Target, the XisI protein from unclassified Alkalinema: MDRVNEYRTIIQRVMADYYQLYSRSRNPDLETLLLCDGSQDQYLLMRLGWDGDRRVNRNVIHLRLRDGKVWVEEDWTEQGVATDLLAAGVEREAIVLGFQPPHVREFTEFAAV

Starting minibinder: SIDLAELFRRGLSFSPGRLQKLLAEEAKKQGASEEELEEVVEAFAAYAEAAGNAITKEEIKRDMKELMQ

Modelled complex:
């Protein structure tokens, strides 16, 4: 369980860094929200608002802890948040690309479950 | 031309965002026609839909064109 607590700390730091990066937007009508729920281990970065007449309500990153691993449920970053998790010390075997179907995951460089 | 099957295979470990960038970069490199770009957009839209993402084809095309600049 100490390892899972380490993952929580890593996730919070990575997500806070992305929150700060996206919060430098020049558009006052478009907000970046970081939603962290430690009770269910859900960590969500989203954009919300208006870009002119376009409604923006979309997730950028959705991470969660499940069965002792970091699940990447949604990731629209250009570099891939899994890269940041690896650099911060999460093992490749502890990362699951949840946006991939279960049968595809065995062909990724990350864990299937 | 653009080998979509190969690109999607190469990108199995990529985030959707990184895969979108790879597809856009290859389309730019190949000098993709508007018709070829539409094929790339269709393929990525099918991928995104299968993953349950709410992104639309219109958004994908706009984002890819931006990445190609």
């Amino acid at each position: 369980m100490d390892r899972v607590n380490e993952y929580r700390t890593i996730i919070q730091r990575v997500m806070a860094d992305y929150y700060q990066l996206y919060s430098r937007s020049r558009n006052p009508d478009l907000e970046t929200l970081l939603l962290c729920d430690g009770s269910q281990d859900q960590y969500l970065l989203m954009r919300l608002g208006w870009d002119g007449d376009r409604r923006v309500n979309r997730n950028v990153i959705h991470l969660r802890l499940r069965d002792g691993k970091v699940w990447v449920e949604e990731d629209w970053t250009e570099q891939g948040v899994a890269t940041d998790l690896l650099a911060a010390g999460v093992e490749r075997e502890a990362i699951v690309l949840g946006f991939q179907p279960p049968h595809v995951r065995e062909f990724t460089e990350f864990a299937a479950v | 031309s653009i080998d979509l099957a190969e690109l999607f295979r190469r990108g199995l470990s990529f985030s959707p965002g990184r895969l979108q960038k790879l597809l856009a970069e290859e389309a730019k490199k190949q000098g993709a026609s508007e018709e070829e770009l539409e094929e790339v957009v269709e393929a990525f839209a099918a991928y995104a839909e299968a993953a349950g993402n709410a992104i639309t084809k219109e958004e994908i095309k706009r984002d890819m064109k931006e990445l190609m600049q």

All structures and changes in binding described here were predicted by computation, and none was checked by measurement.

The first mutant carried p.Asn53Ser in a binder loop and was predicted to bind better than the starting design. Asn53 had rested against the target's Trp76, whereas the shorter serine only grazed that ring and the target's Glu74. A smaller polar side chain may have fitted this spot more comfortably, although the contacts alone did not explain the gain. This mutant became the baseline, the design on which further substitutions were made.

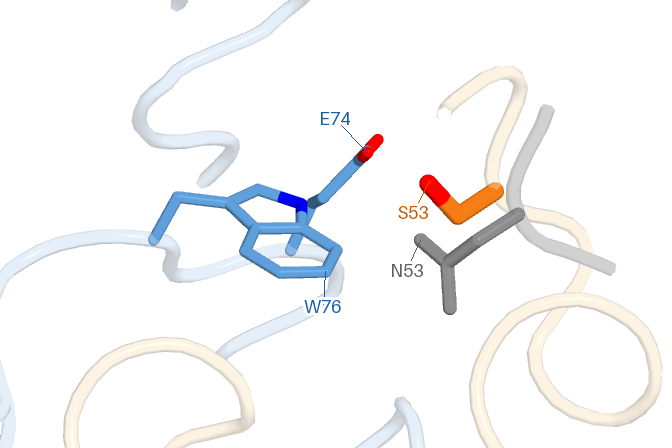
The p.Asn53Ser site, with the old side chain in gray, the new one in orange, and target residues Glu74 and Trp76 in blue. Only one of the repeated predictions is pictured each time, with dashes for its possible hydrogen bonds; the text counts only contacts that most of the models share.

With p.Tyr47Val in the binder's third helix and p.Asp63Glu in its fourth, computed binding went down sharply. Tyr47 had brushed the target's Phe99 and Gln100, but valine kept no lasting contact. The longer Glu63 formed a salt bridge with target Arg58, and binder Leu12 settled against target Val104, while the bridge from binder Glu59 to target Arg54 disappeared. The new contacts apparently could not make up for the losses, though neither substitution could be blamed individually. Both were discarded.

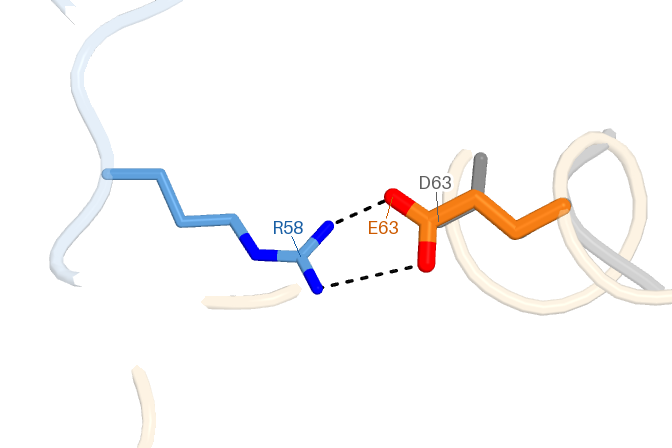
The binder's p.Asp63Glu substitution beside target Arg58.

A mutant combining the loop substitutions p.Ser13Ala and p.Ile55Val was far less likely to bind, by the model. Binder Ser13 had made a hydrogen bond to the backbone of target Glu109, and binder Ile55 had lain against target Arg58 and Trp76. Alanine lacks serine's hydroxyl and valine is a carbon shorter than isoleucine, so either could have loosened a foothold. The mutant could not be placed reliably on the target, and the baseline stayed.

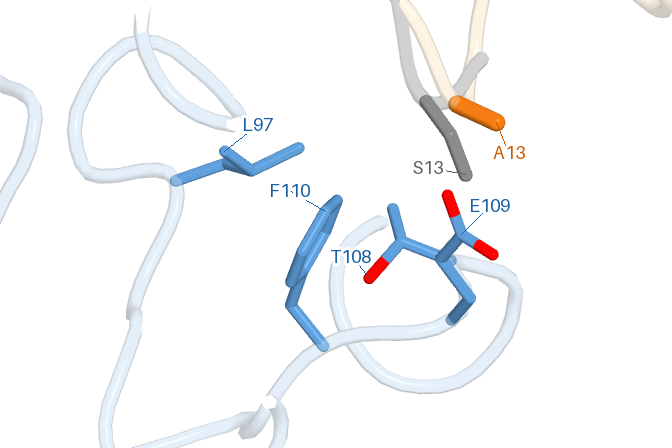
The p.Ser13Ala site with target Leu97, Thr108, Glu109 and Phe110.

The single substitution p.Phe14Ser, in the loop before the binder's second helix, was inferior by the score and was dropped. Old and new residues alike made only glancing contact with target Phe99, so the interface offered no clear explanation. One possibility was that a large hydrophobic side chain helped hold the binder's own loop in shape.

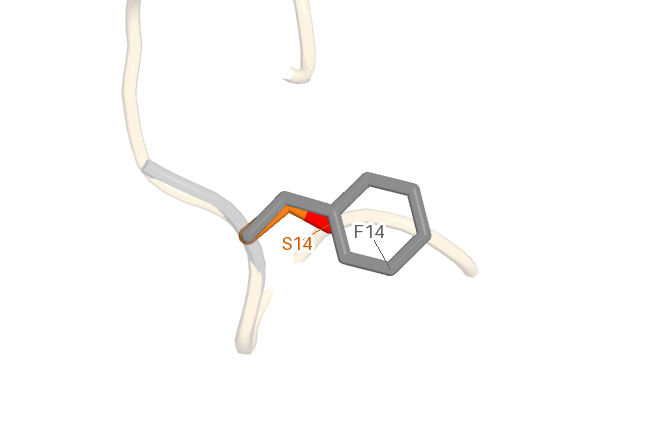
A close-up of p.Phe14Ser in the binder.

Computed binding fell when p.Tyr47Ser was made in the third helix. The tyrosine's light contact with target Phe99 and Gln100 vanished, as it had with valine. Because this substitution came alone, it gave cleaner evidence that binder position 47 mattered, perhaps because an aromatic ring could reach a surface that short side chains could not. Tyrosine stayed in the baseline.

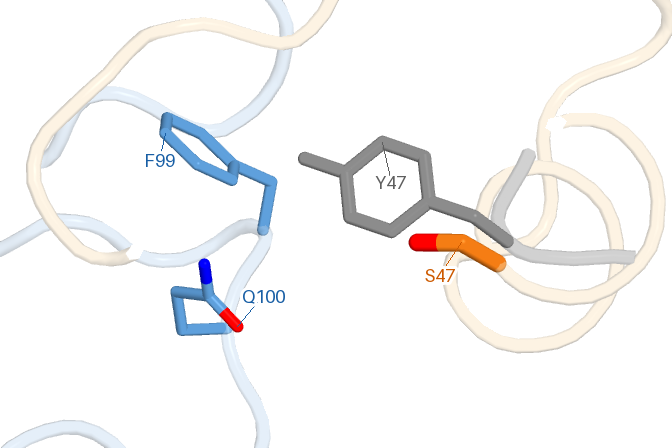
The p.Tyr47Ser site with target Phe99 and Gln100.

The pair p.Ala51Pro and p.Asp63Gly, in the binder's third and fourth helices, was predicted to bind worse and was not kept. Proline skimmed target Phe99 much as alanine had, while glycine gave up the aspartate's faint contact with target Arg58. So little changed at the interface that the cost may have lain in the helices themselves: proline lacks a backbone hydrogen-bond donor, and glycine adds flexibility.

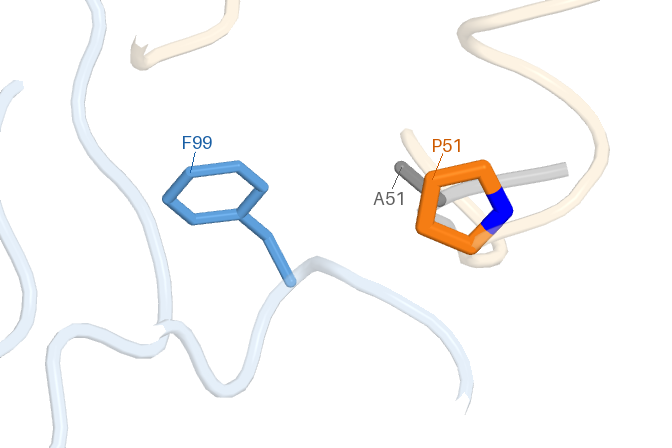
The binder's p.Ala51Pro substitution next to target Phe99.

In the binder's second helix, p.Arg18Leu left the design less likely to bind, by the model. The main-chain hydrogen bond to target Thr77 survived, the leucine leaned on target Glu78, and binder Leu12 gained contact with target Val104. These additions did not account for the decline, although placing a greasy side chain against an acidic one may have been unfavorable. Arginine was retained.

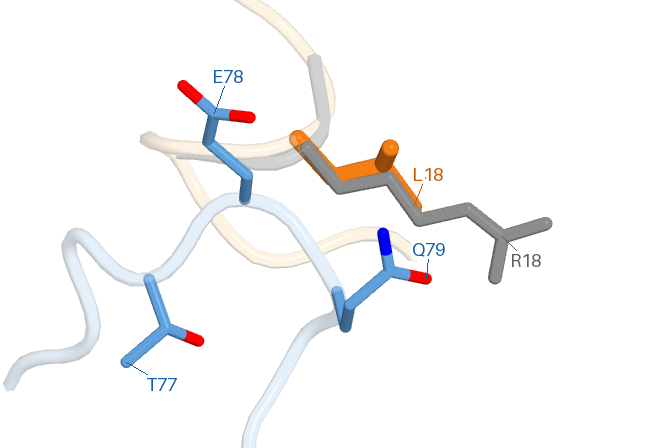
The p.Arg18Leu site with target Thr77, Glu78 and Gln79.

Making p.Leu12Glu and p.Arg62Leu together produced a large drop in computed binding. In the baseline, binder Leu12 used its loop backbone to hydrogen-bond with target Gln100, and binder Arg62, in the fourth helix, lay against the similarly charged target Arg54. Removing that positive pairing might have been expected to help, but the mutant also put a charge where a hydrophobic side chain had been. No trustworthy bound arrangement emerged to distinguish these effects, and the pair was set aside.

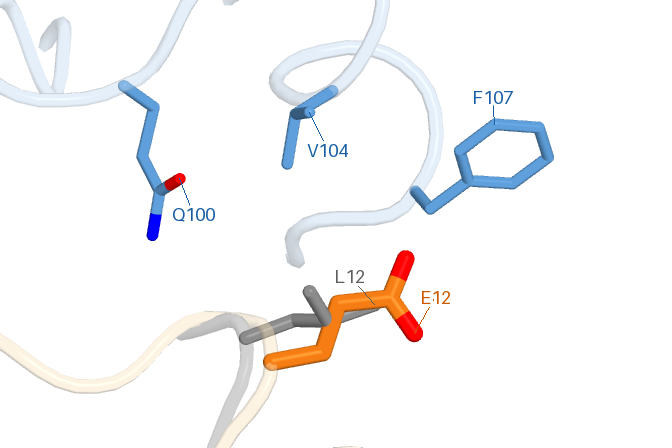
The p.Leu12Glu site with target Gln100, Val104 and Phe107.

The third-helix mutant p.Phe44Glu was predicted to bind worse than the baseline and did not replace it. Phe44 had pressed against target Trp76, which glutamate hardly reached. Polar contacts rearranged nearby: binder Ser53 gained hydrogen bonds to target Glu74 and Trp76, and binder Ser15 switched its hydrogen bond from the backbone of target Thr77 to target Asp75. These bonds seemed a poor exchange for an aromatic ring covering the broad tryptophan surface.

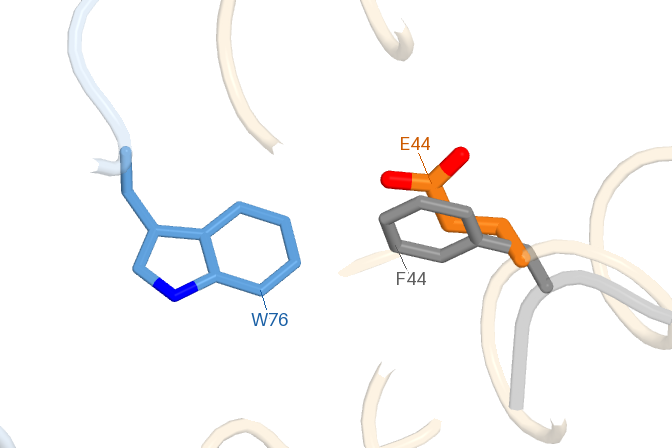
The binder's p.Phe44Glu substitution beside target Trp76.

Next came p.Arg18Gln with p.Arg62Tyr, a combination that was inferior by the score. Binder Gln18 preserved the main-chain bond to target Thr77, hydrogen-bonded to the backbone of target Gln79, and nestled against that residue and target Gly80. Binder Ser15 again traded target Thr77 for Asp75 as its bonding partner, and also met target Phe99. Meanwhile, binder Tyr62 scarcely reached target Arg54, which lost its salt bridge with binder Glu59. That loss may have contributed, but the effects could not be separated. Neither substitution was carried forward.

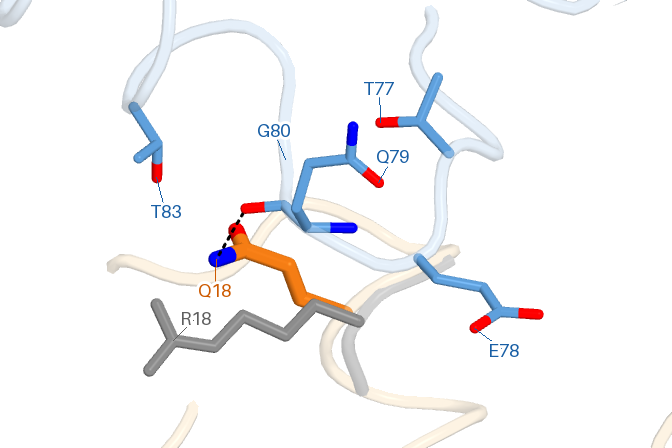
The p.Arg18Gln site with target Thr77, Glu78, Gln79, Gly80 and Thr83.

By the model, p.Phe44Ser made the design much less likely to bind. The binder ring that had covered target Trp76 was reduced to a small polar group, and the complex could no longer be modelled with confidence. Together with the glutamate result, this suggested that hydrophobic bulk at position 44 helped anchor the binder. The baseline kept its phenylalanine.

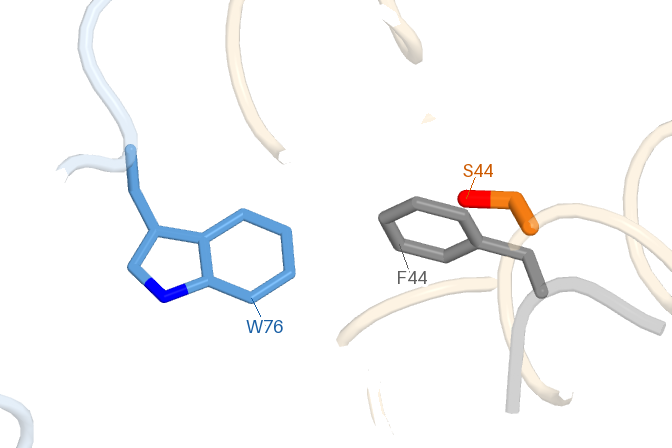
A view of p.Phe44Ser with target Trp76.

Computed binding went down for the mutant bearing p.Phe14Ser and p.Gly17His, so it was discarded. Binder position 14 remained on the fringe of target Phe99. In the second helix, His17 lay across target Trp76, Thr77 and Glu78, but the main-chain bond that glycine had made with target Asp75 was gone, as was that between binder Arg18 and target Thr77. Binder Ala51 gained contact with target Phe99. Histidine may have wedged the backbones apart, but its own cost was uncertain because p.Phe14Ser had already been unfavorable alone.

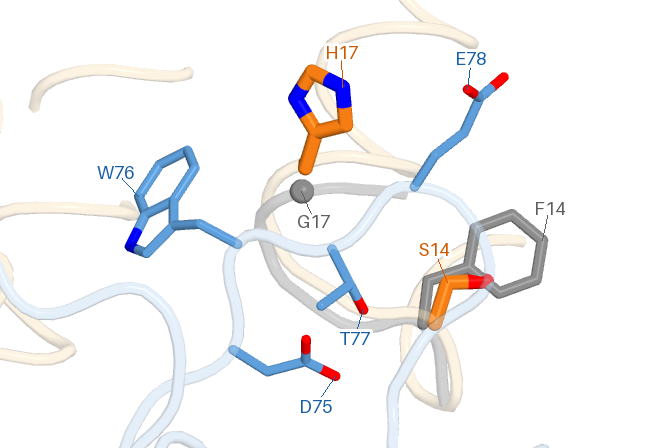
The p.Gly17His and p.Phe14Ser substitutions with target Asp75, Trp76, Thr77 and Glu78.

The mutant combining p.Pro16Gln in the second helix with p.Tyr47Phe in the third was predicted to bind far better. Binder Pro16 had sat against target Asp75, Trp76 and Phe99. Glutamine kept the aromatic contacts, reached target Glu74, and hydrogen-bonded to the backbone of target Asp75 through both its main chain and its side chain. Proline, with neither a backbone NH nor a polar side chain, cannot donate such bonds.

Binder Phe47, lacking tyrosine's hydroxyl, fitted snugly against target Phe99 and Gln100, where contact had been marginal. Binder Ala51 also closed onto target Phe99, and binder Ser53 gained a hydrogen bond to target Glu74. Better backbone pairing and closer hydrophobic contact could both have helped, but neither substitution was tested alone. Both joined p.Asn53Ser in the new baseline.

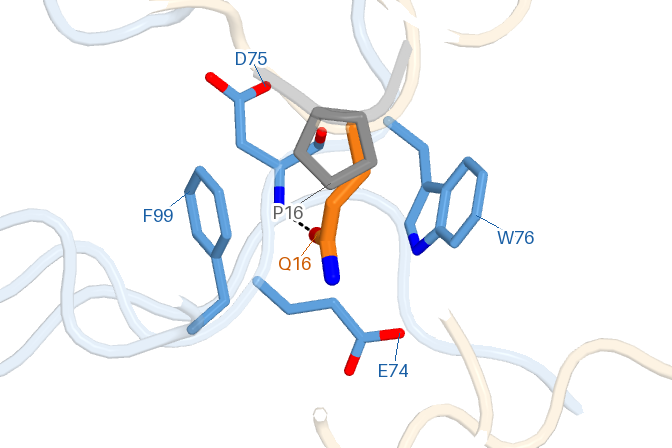
The p.Pro16Gln site with target Glu74, Asp75, Trp76 and Phe99.

Against this baseline, p.Arg62His in the fourth helix left computed binding about the same. Histidine maintained the contact with target Arg54 and, being mostly neutral, removed the close approach of like charges. That repulsion was therefore probably not a major burden, perhaps because binder Glu59 offered a compensating charge nearby. The substitution was not adopted.

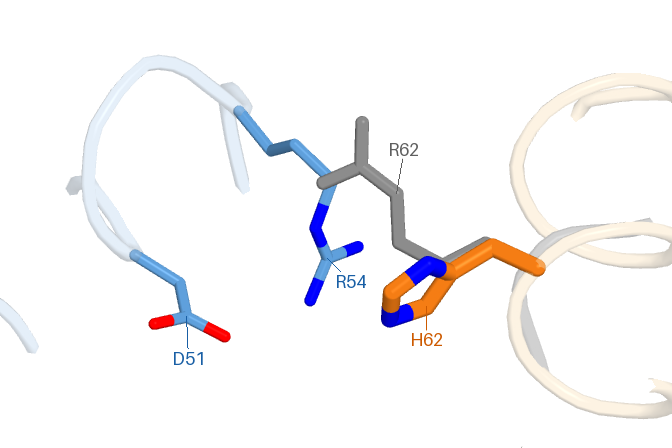
The binder's p.Arg62His substitution with target Asp51 and Arg54.

Pairing p.Ala54Ser with p.Arg62His gave a mutant roughly equivalent by the score. In its loop, binder Ala54 had lightly met target Asn57 and Glu74, and serine added equally tenuous contacts with target Arg58 and Asn59. Binder His62 now only grazed target Arg54. The new hydroxyl found no steady hydrogen-bond partner on the target, which may explain why it brought no evident benefit. The baseline stood.

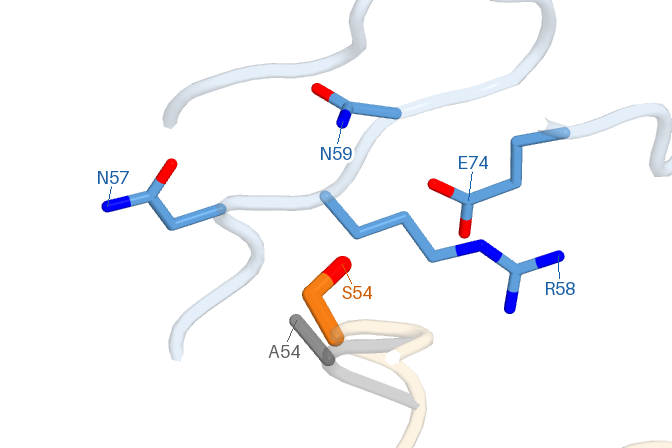
The p.Ala54Ser site with target Asn57, Arg58, Asn59 and Glu74.

With p.Ser15Asp and p.Phe44His, the design was predicted to bind much worse. Binder Ser15, just before the second helix, had touched target Asp75 and hydrogen-bonded to the backbone of target Thr77. An aspartate there would put negative charges side by side, while histidine at binder position 44 would offer target Trp76 a smaller, more polar ring. Both explanations remained conjectures, since the mutant had no dependable placement on the target. It was not kept.

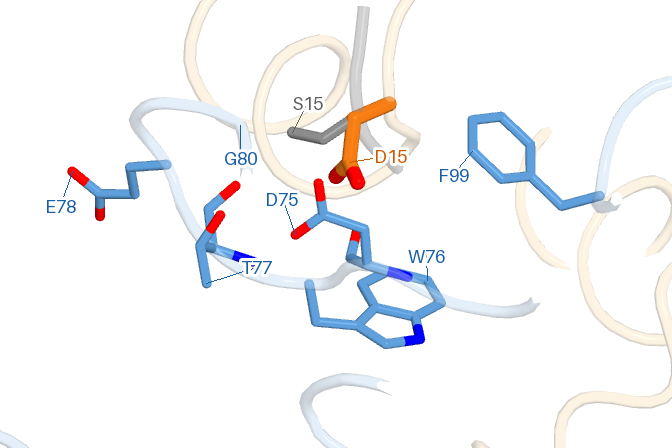
The p.Ser15Asp site, with the mutant laid onto the earlier design's pose, among target Asp75, Trp76, Thr77, Glu78, Gly80 and Phe99.

The p.Arg18Gly mutant was about as likely to bind as the baseline, by the model, and did not replace it. Even without a side chain, binder position 18 held its main-chain bond to target Thr77. The arginine thus appeared dispensable here. The earlier leucine result may have reflected what leucine introduced more than what was removed, although that comparison used a different baseline.

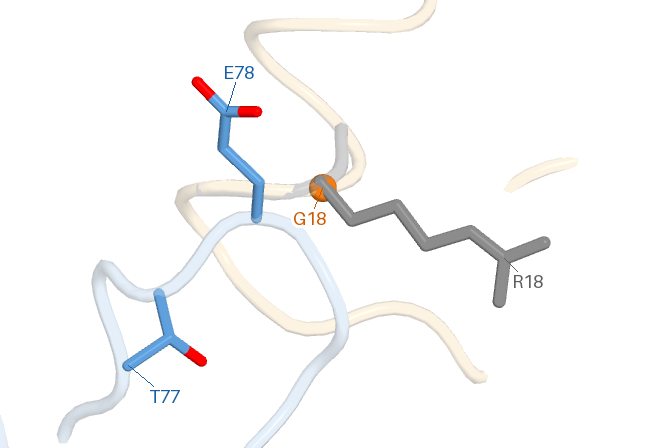
A view of p.Arg18Gly with target Thr77 and Glu78.

Computed binding was essentially unchanged by the loop substitution p.Phe14Met. Binder Phe14 had been at the edge of target Leu97 and Phe99, and methionine retained only the slight contact with Phe99. Tolerance of methionine, where serine had been unfavorable, fitted the idea that hydrophobic bulk here supported the binder's own structure. Phenylalanine remained in place.

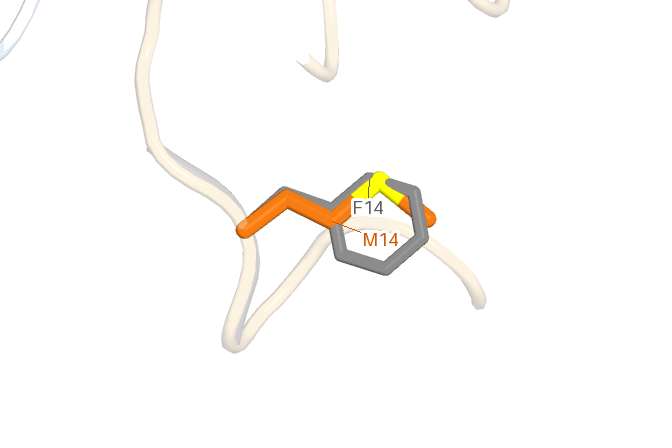
A close-up of p.Phe14Met in the binder.

The best design overall carried p.Pro16Gln, p.Tyr47Phe and p.Asn53Ser. It was predicted to bind far better than the starting design, and its interface was modelled with confidence.

Final minibinder: SIDLAELFRRGLSFSQGRLQKLLAEEAKKQGASEEELEEVVEAFAAFAEAAGSAITKEEIKRDMKELMQ

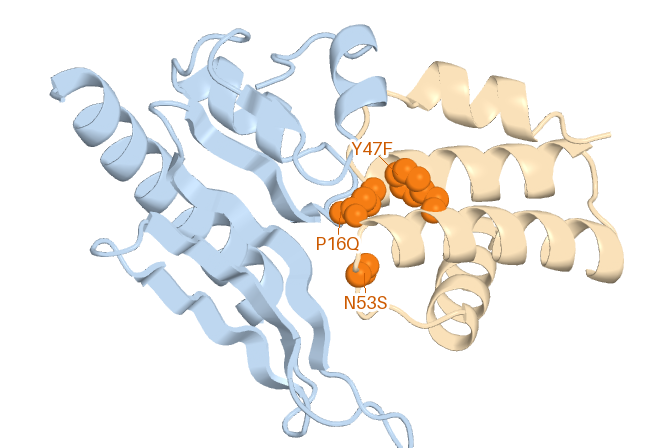
The whole final complex, with the target in pale blue, the binder in pale orange, and side chains that differ from the start as orange spheres.

Taken together, the predictions favored a binder that laid residues 15 to 18 closely along the target backbone from Asp75 to Thr77. The preferred stretch had a small hydroxyl-bearing serine at 15, a hydrogen-bonding glutamine at 16 and glycine at 17, while position 18 seemed to work mainly through its backbone. They also favored hydrophobic cover for the target's aromatic rings: binder Phe44, Ala48 and Ile55 over target Trp76, and binder Phe47 and Ala51 over target Phe99. The evidence for an individual anchor was clearest at Phe44.

Around this center, the favored design made hydrogen bonds from binder Leu12, Ser13 and Ser53 to target Gln100, Glu109 and Glu74, respectively. Its acidic Glu59 and Asp63 paired with target Arg54 and Arg58, and its Lys21 with target Glu78. Binder position 14 accepted phenylalanine or methionine, and position 62 arginine or histidine. The predictions argued against serine at binder positions 14, 44 or 47, glutamate at 44 and leucine at 18. Less certainly, because the evidence came from paired substitutions, they disfavored acids at 12 or 15, bulk at 17, trimming at 13 or 55, and helix-disrupting residues at 51 or 63. Added contacts did not raise computed binding when they came at the expense of the backbone pairing or the aromatic cover.